Substitutions in a minibinder against an aphid 14-3-3 protein

The target was a 14-3-3 domain-containing protein from Aphidinae: MSNNLIKANTSMALGQYNSAVKYFKAYMDESPDIPLSKEVFNLLSKAYNHLSYDKRNCIRELEAYLESLQDSDLERIEAITSLLDETRNDLISMCTEVVTIIDNHLLEKVEEIGEKVLIYNMKGDYYRYMWEANNSDATCKKATQAYNEAMSICQWNFKPTDPYLLQIALNLTTHLNNTNNTDSAIVVLKSVIQDAQEDDIESYDFLKKSYVELFLKYLNECLVRFQIIHNQKIIELIENYVPQESLVDDVITRRQG

The starting design was a minibinder of 63 residues: MDEEEKEGVKKFVEEMLKIVKEEIEKGNDSDLIYQLLNFLFRIVYEYEFDYGEEIFDYMDKLN

Structure prediction before any mutation:
């Protein structure tokens, strides 16, 4: 076992995730042609999950703090705005590092279909986190593209009730809804739910059957929420449309006159 | 965020966590349990529920 891999594994055991990713990257650089084992991939993914969670929480706390400040507290507003920008840039750098690792070290070497699905889902997640920090249309599209790739692989290779397929469907449709593509989210979600409902799960063990049933219940609740969001957007578009002269004037005239 | 929606999602998370805890206590360490924890973590983060650290602790025990 390489020195860097030993240090990475030890860092993981100590919960020192910044050190762990440093040594995982050194390990990958030592043997660029060797595929990562499933175990090493899971540990690398776990380390970045912890690091990104911490940064994303920090951003949320800074946003809430900034929102709580009185408009007159200009020095704190300026300082906290600067810190928030720095933290967003740190998250963007980390996410860029992750997607670069995926593109340069993982996707080219993976042959197992289940691992490929997990890697594309991870790519979607980290582009989504990056989009949350920078609001870039390009980043948003890259997240959607990665999730779509994971979803396509699942749909060709797995049953409609496969736990990975359902989880990726949730990730994709939540992202679409959060990025003003609620109509697309609804289309995908309806298709996923319909296909899953037509699948026979009676042969599944208790845990898997319970998971599928509860997950589908949650997906149906999401669908209802997305339909409400979409309908509200349509209502707002209708209310903000410049109406024909007589429609609005007739309503106002009857009240006044 | 709608308070009824948030409370409904919280009950869903609690129901799923109960199942996960029972399966882990039985010695279940399958990939399905890990994926369920990962799924719940995403929801807990989005709705800002207090279960994030607990979920990480369970995920750490499985690896």
């Amino acid at each position: 076992m390489s020195n860097n891999l030993i240090k990475a594994n030890t860092s993981m055991a100590l919960g020192q995730y910044n050190s762990a990713v440093k040594y995982f990257k050194a390990y990958m650089d030592e043997s660029p042609d060797i595929p990562l084992s499933k175990e090493v991939f899971n540990l690398l993914s776990k380390a970045y999950n912890h690091l990104s969670y911490d940064k994303r929480n920090c951003i949320r706390e800074l946003e809430a703090y900034l929102e709580s400040l009185q408009d007159s507290d200009l020095e704190r507003i300026e300082a906290i705005t600067s810190l928030l920008d720095e933290t967003r840039n740190d998250l963007i750098s980390m996410c860029t590092e992750v997607v670069t690792i995926i593109d340069n070290h993982l996707l080219e070497k993976v042959e197992e279909i289940g691992e490929k699905v997990l890697i594309y889902n991870m790519k979607g997640d980290y582009y989504r986190y990056m989009w949350e920090a920078n609001n870039s249309d390009a980043t948003c599209k890259k997240a959607t593209q990665a999730y779509n790739e994971a979803m396509s692989i699942c749909q060709w290779n797995f049953k409609p009730t496969d736990p990975y397929l359902l989880q990726i469907a949730l990730n994709l449709t939540t992202h679409l809804n959060n990025t003003n593509n609620t109509d697309s989210a609804i289309v995908v979600l309806k298709s996923v739910i319909q296909d899953a409902q037509e699948d026979d799960i009676e042969s599944y063990d208790f845990l898997k059957k319970s998971y599928v049933e509860l997950f589908l219940k949650y997906l149906n609740e999401c669908l209802v929420r997305f339909q409400i969001i979409h309908n509200q957007k349509i209502i707002e578009l209708i209310e903000n449309y410049v109406p024909q002269e007589s429609l609005v004037d007739d309503v106002i005239t009857r009240r006044q006159g | 965020m709608d308070e009824e929606e948030k409370e409904g999602v919280k009950k869903f998370v609690e129901e799923m966590l109960k199942i996960v805890k029972e399966e882990i206590e039985k010695g279940n360490d399958s990939d399905l349990i890990y994926q369920l924890l990962n799924f719940l973590f995403r929801i807990v983060y989005e709705y800002e529920f207090d279960y994030g650290e607990e979920i990480f602790d369970y995920m750490d025990k499985l690896n």

The site spanned several target helices. Binder helices 1 and 2 covered a largely nonpolar surface formed by target Leu207, Tyr211, Leu214, Phe215 and Tyr218. Helix 2 also reached a polar region around target Asp125, Arg128 and Asn171 and continued toward Arg60, while helix 3 lay against target Lys46, His50 and Tyr53. All structures and changes in binding were computed, not measured. Each variant was compared with the parent sequence, the best design up to that point.

The Gln35→Asn/Glu48→Lys variant was predicted to bind about as well as the parent sequence. In binder helix 2, Asn35 stayed against target Tyr164 and added a hydrogen bond to it. In the following loop, Lys48 gave up the salt bridge that Glu48 had made with target Arg60. Binder Glu46 paired with that arginine instead, which may have offset the charge reversal. Neither substitution was kept.

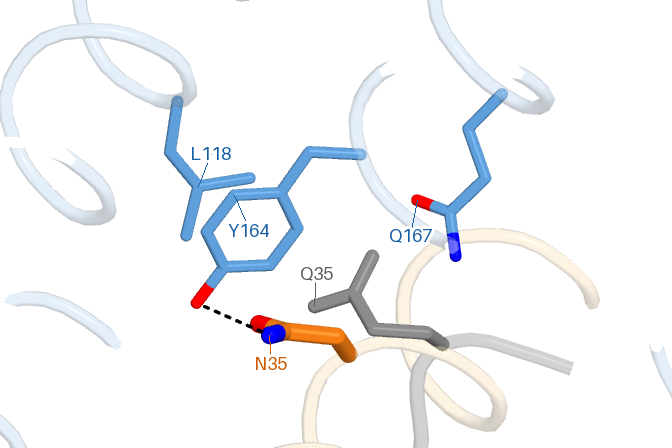
Gln35→Asn, with the old side chain in gray, the new one in orange, and target Leu118, Tyr164 and Gln167 in blue. Throughout, dashed lines are the polar contacts of just the one model drawn; some don't hold up in repeat predictions, and the text doesn't count them.

The Leu32→Ile variant bound the target about equally well in the model. Near the start of binder helix 2, leucine had rested against target Pro163, Leu207, Lys208 and Tyr211. Isoleucine, equally nonpolar but branched closer to the backbone, reached all of these except Lys208, apparently an adequate fit. Leu32 was retained.

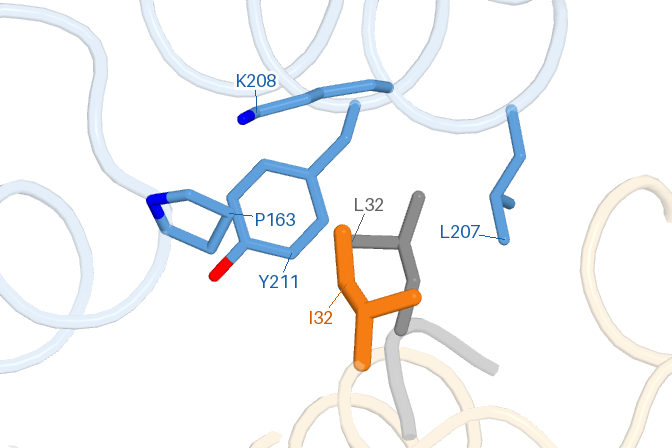
Leu32→Ile beside target Pro163, Leu207, Lys208 and Tyr211.

With Gln35→Pro, the complex was expected to form as readily as before. Proline lay against target Tyr164, as glutamine had. It lacks a side-chain amide and often strains a helix, so the result suggested that simple contact with the tyrosine ring sufficed at this point in binder helix 2. The parent sequence was unchanged.

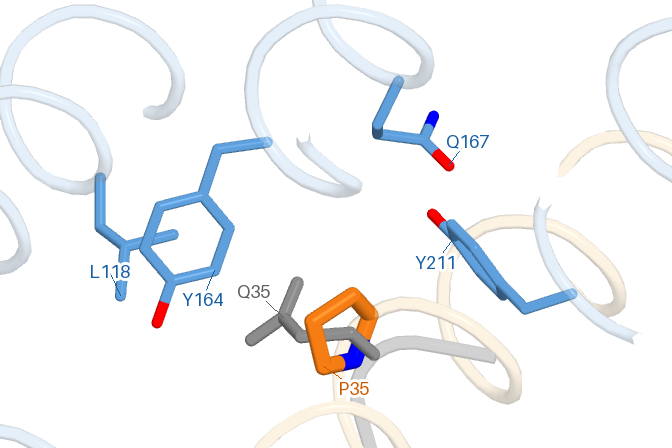
Gln35→Pro with target Leu118, Tyr164, Gln167 and Tyr211.

The Leu36→Ile/Arg42→Gln variant, modelled with the target, appeared to be a stronger binder. Both positions lay in binder helix 2. Ile36 preserved the contact with target Tyr211 and also reached Leu207. Binder Arg42 had formed a salt bridge with target Asp125 and a hydrogen bond with Asn171, but sat close to the positive charge of Arg128. Gln42 exchanged these for a hydrogen bond to target Gln167. Nearby, binder Gln35 gained a hydrogen bond to target Tyr164, and binder Phe39 met target Tyr211. Relief of charge repulsion, fuller nonpolar contact or both could explain the gain, since neither substitution was tried alone. Both were carried forward.

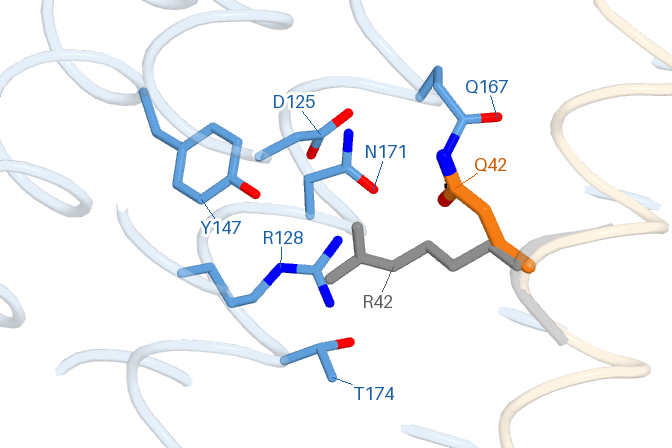
Arg42→Gln among target Asp125, Arg128, Gln167 and Asn171.

The binder was next altered by Ile19→Gln, which left its predicted grip much as it was. In binder helix 1, Ile19 had only grazed target Phe206, Leu207, Ser210 and Leu214, and glutamine made no lasting contact. Elsewhere, binder Leu32 parted from target Pro163, and the hydrogen bond to target Tyr164 and the salt bridge from binder Glu48 disappeared, apparently at little cost. The substitution was not kept.

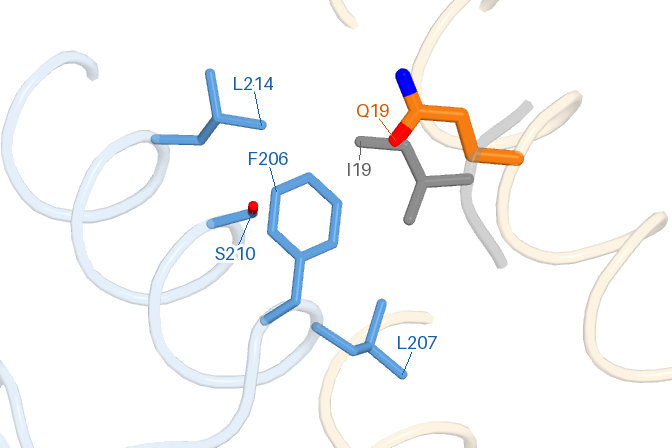
Ile19→Gln with target Phe206, Leu207, Ser210 and Leu214.

The Gly8→Arg variant was predicted to bind more avidly than the parent sequence. Glycine had offered the target no stable contact from binder helix 1, whereas the long arginine side chain formed a salt bridge with target Glu221. This pairing probably explained the gain, even though binder Glu5 now lay near the same negative charge. Replacing glycine may also have steadied the helix. Arg8 joined the parent sequence.

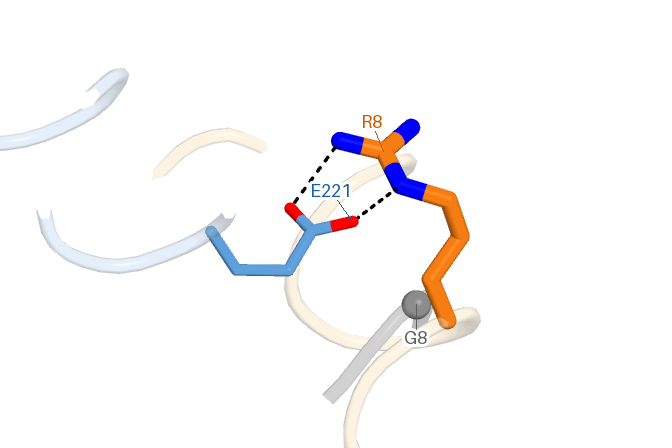
Gly8→Arg and target Glu221.

The Gln42→Ile/Phe56→Ile variant bound the target worse in the model. Binder Ile42 touched target Leu170 but could not preserve the hydrogen bond to Gln167. In helix 3, Ile56 still met target His50 and Tyr53 but no longer reached Asn49, and binder Glu15 lost contact with target Leu214. A nonpolar side chain in the polar surroundings of position 42 was a plausible cause, although the two substitutions were not separated. Both were discarded.

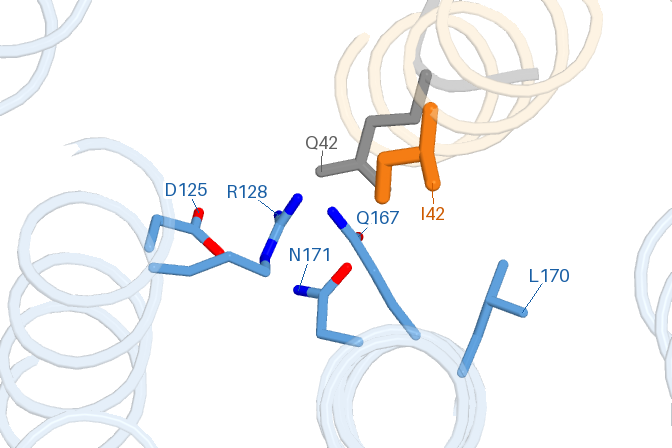
Gln42→Ile among target Asp125, Arg128, Gln167, Leu170 and Asn171.

After Met16→Ile, the complex was predicted to form about as readily. Either side chain projected from binder helix 1 onto target Tyr211 and Leu214. Around it, binder Gln35 and Phe39 gained contact with target Gln167, and binder Glu46 paired with target Arg128, while binder Leu32 and Phe39 drew away from target Tyr211. These shifts may have balanced out. Met16 was retained.

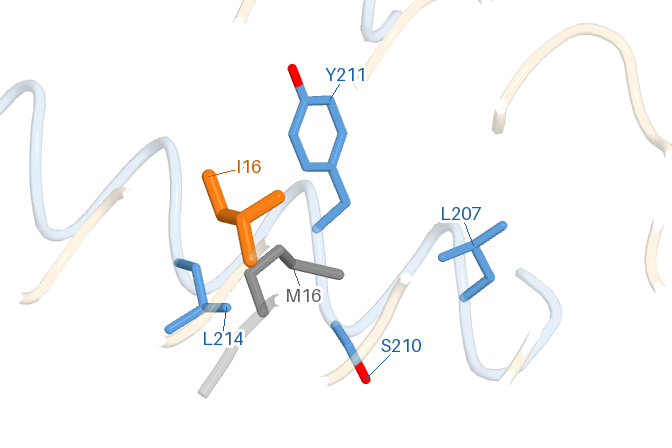
Met16→Ile beside target Leu207, Ser210, Tyr211 and Leu214.

The Asn63→Asp variant, modelled in the complex, seemed no different as a binder. The binder's last residue had only brushed target Leu43 and Lys46. Aspartate might in principle have paired with the lysine, but it formed no persistent contact, perhaps because the chain end was mobile. It was not carried forward.

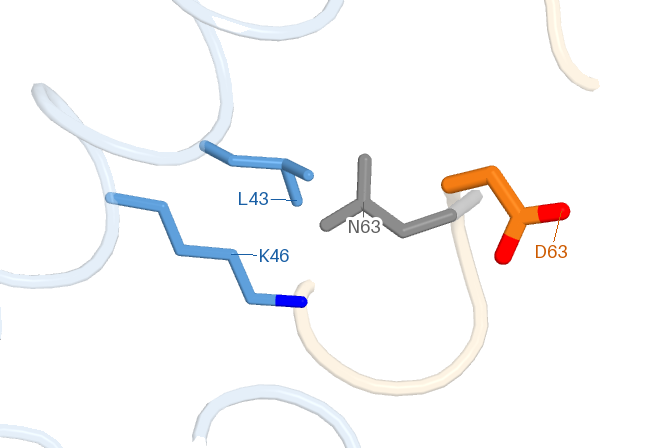
Asn63→Asp with target Leu43 and Lys46.

The binder was then altered by Asp31→Gln/Phe56→Thr. Its predicted grip was greatly loosened. At the start of helix 2, neutral Gln31 lost the salt bridge to target Lys38 and only skimmed Leu118 and Tyr164. The small Thr56 held none of the contacts that phenylalanine had made with target Asn49, His50 and Tyr53. More distant links also disappeared, from binder Arg8, Phe39 and Gln42 to target Glu221, Tyr211 and Gln167, respectively. This suggested a disturbance across the interface, which could not be assigned to either substitution alone. Neither was kept.

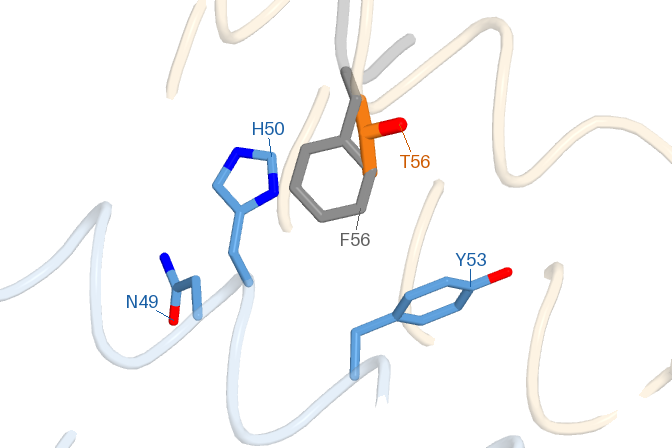
Phe56→Thr with target Asn49, His50 and Tyr53.

The Phe12→Leu variant was expected to bind more avidly than the parent sequence. In binder helix 1, leucine maintained the contact with target Tyr218 and added Lys217, while binder Val9 came against target Glu221. The smaller aliphatic side chain may have let the helix settle more closely than the rigid ring allowed. Leu12 was carried forward alongside Arg8, Ile36 and Gln42.

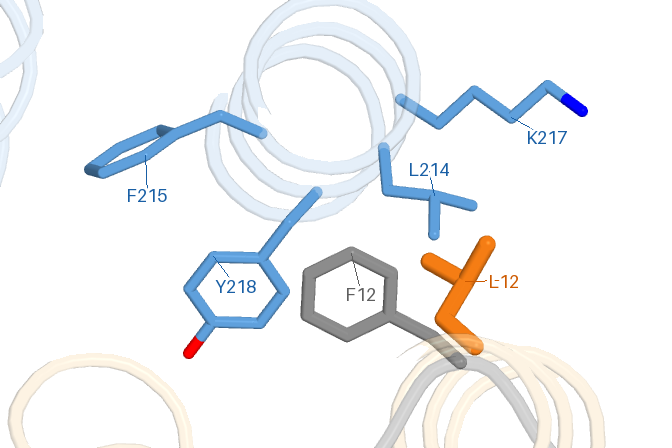
Phe12→Leu beside target Leu214, Phe215, Lys217 and Tyr218.

The Gln42→Ser variant was computed to bind about as well as the parent sequence. Although shorter, serine still formed a hydrogen bond to target Gln167. Binder Leu12 also reached target Leu214, and new hydrogen bonds joined the binder's Phe39 backbone to target Gln167 and its Tyr45 to target Arg56, without evident benefit. Neutral polarity thus seemed to matter more than length at position 42. Gln42 was retained.

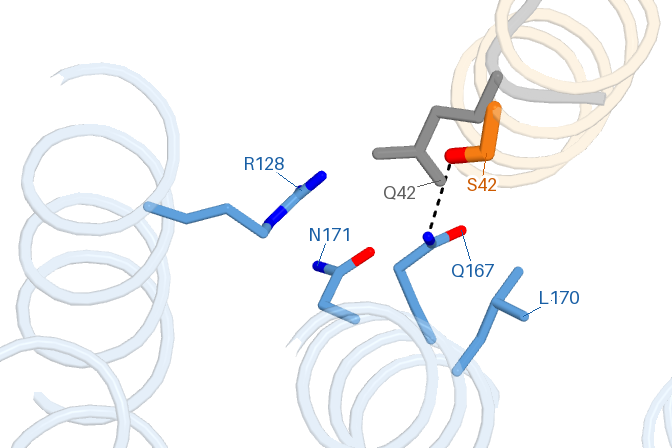
Gln42→Ser among target Arg128, Gln167, Leu170 and Asn171.

With Glu5→Lys/Gln35→Asp, the complex was predicted to form less readily. In binder helix 1, the charge reversal removed the salt bridge to target Arg225 and left Lys5 in only faint contact with target Val224 and Ile228. Binder Asp35 lost the hydrogen bond to target Tyr164 and scarcely reached that ring or Tyr211. The earlier tolerance of asparagine and proline at position 35 pointed toward Lys5, but a negative charge beside aromatic rings could have carried its own cost. Both substitutions were discarded.

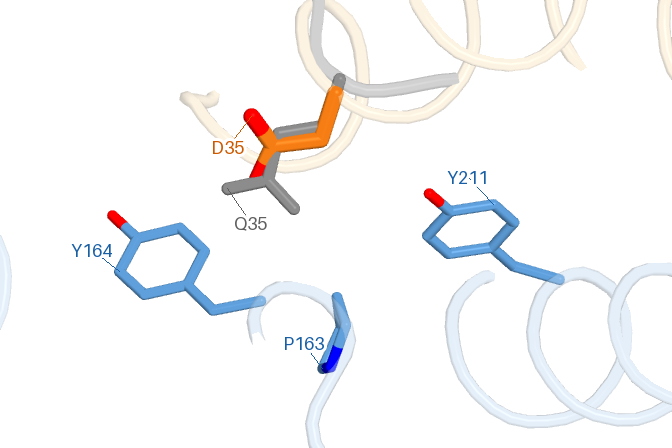
Gln35→Asp with target Pro163, Tyr164 and Tyr211.

The Phe56→Asn variant, modelled with the target, appeared to bind much like the parent sequence. The phenyl ring on binder helix 3 had lain against target His50 and Tyr53, whereas asparagine only grazed Tyr53. The ring therefore seemed dispensable. This shifted suspicion for the earlier paired losses toward Gln42→Ile and Asp31→Gln, though those variants had different residues at position 56 and an earlier parent sequence. Phe56 was retained.

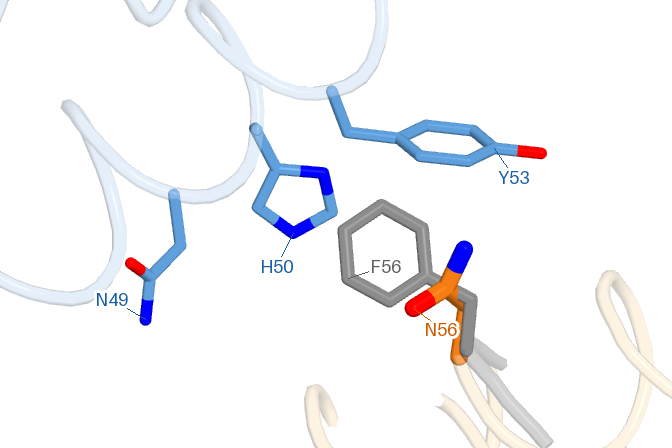
Phe56→Asn with target Asn49, His50 and Tyr53.

The binder was altered by Ile19→Val/Ile33→Val, and its predicted grip stayed about the same. In helix 1, Val19 remained at the fringe of target Phe206 and Leu207. In helix 2, Val33 kept only a trace of the contact that isoleucine had made with target Leu207, while the backbone of binder Gln35 gained a hydrogen bond to target Tyr211. Shortening these apparently peripheral side chains was tolerated, but neither substitution was kept.

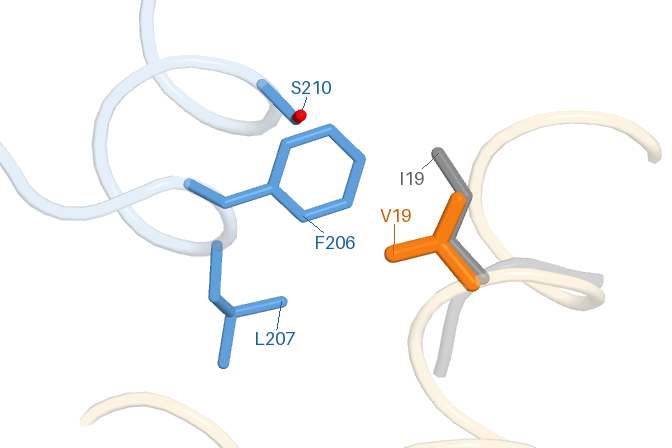
Ile19→Val with target Phe206, Leu207 and Ser210.

The best design overall carried Gly8→Arg/Phe12→Leu/Leu36→Ile/Arg42→Gln. It was predicted to bind far better than the starting design, and its interface was modelled with confidence. Its sequence was: MDEEEKERVKKLVEEMLKIVKEEIEKGNDSDLIYQILNFLFQIVYEYEFDYGEEIFDYMDKLN

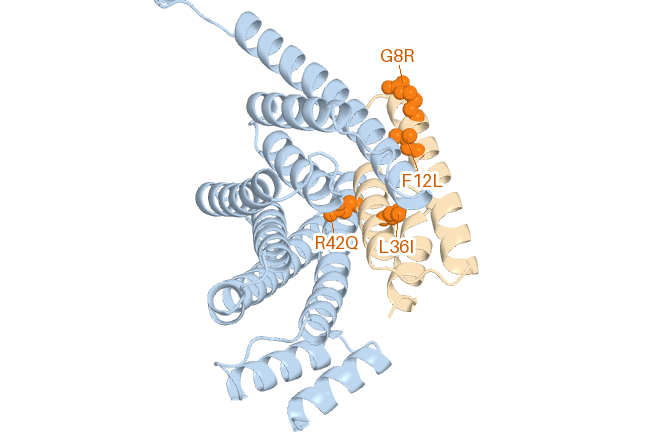
The final complex, with the target in pale blue, the binder in pale orange, and binder Arg8, Leu12, Ile36 and Gln42 as orange spheres.

Taken together, the predictions favored a nonpolar binder face, formed by positions 9, 12, 16, 32, 36, 39 and 43, against the target surface from Leu207 to Tyr218. Leucine was preferred to phenylalanine at 12, and isoleucine was tolerated at 16 and 32. Isoleucine at 36 was favored in combination with glutamine at 42, where serine served equally as a neutral hydrogen-bonding partner for target Gln167. Binder Val9, Phe39 and Ile43 were never varied, so their roles rested on modelled contacts alone.

Around that face, the predictions favored complementary charges: arginine at binder position 8 for target Glu221 and, less certainly, acidic residues at 5 and 31 for target Arg225 and Lys38. Binder positions 19, 33, 48, 56 and 63 allowed some latitude, as did 35 for the uncharged residues tried. On the evidence of paired substitutions only, the choices to avoid were arginine or a nonpolar side chain at 42, lysine at 5 together with aspartate at 35, and above all loss of the acid at 31 together with threonine at 56.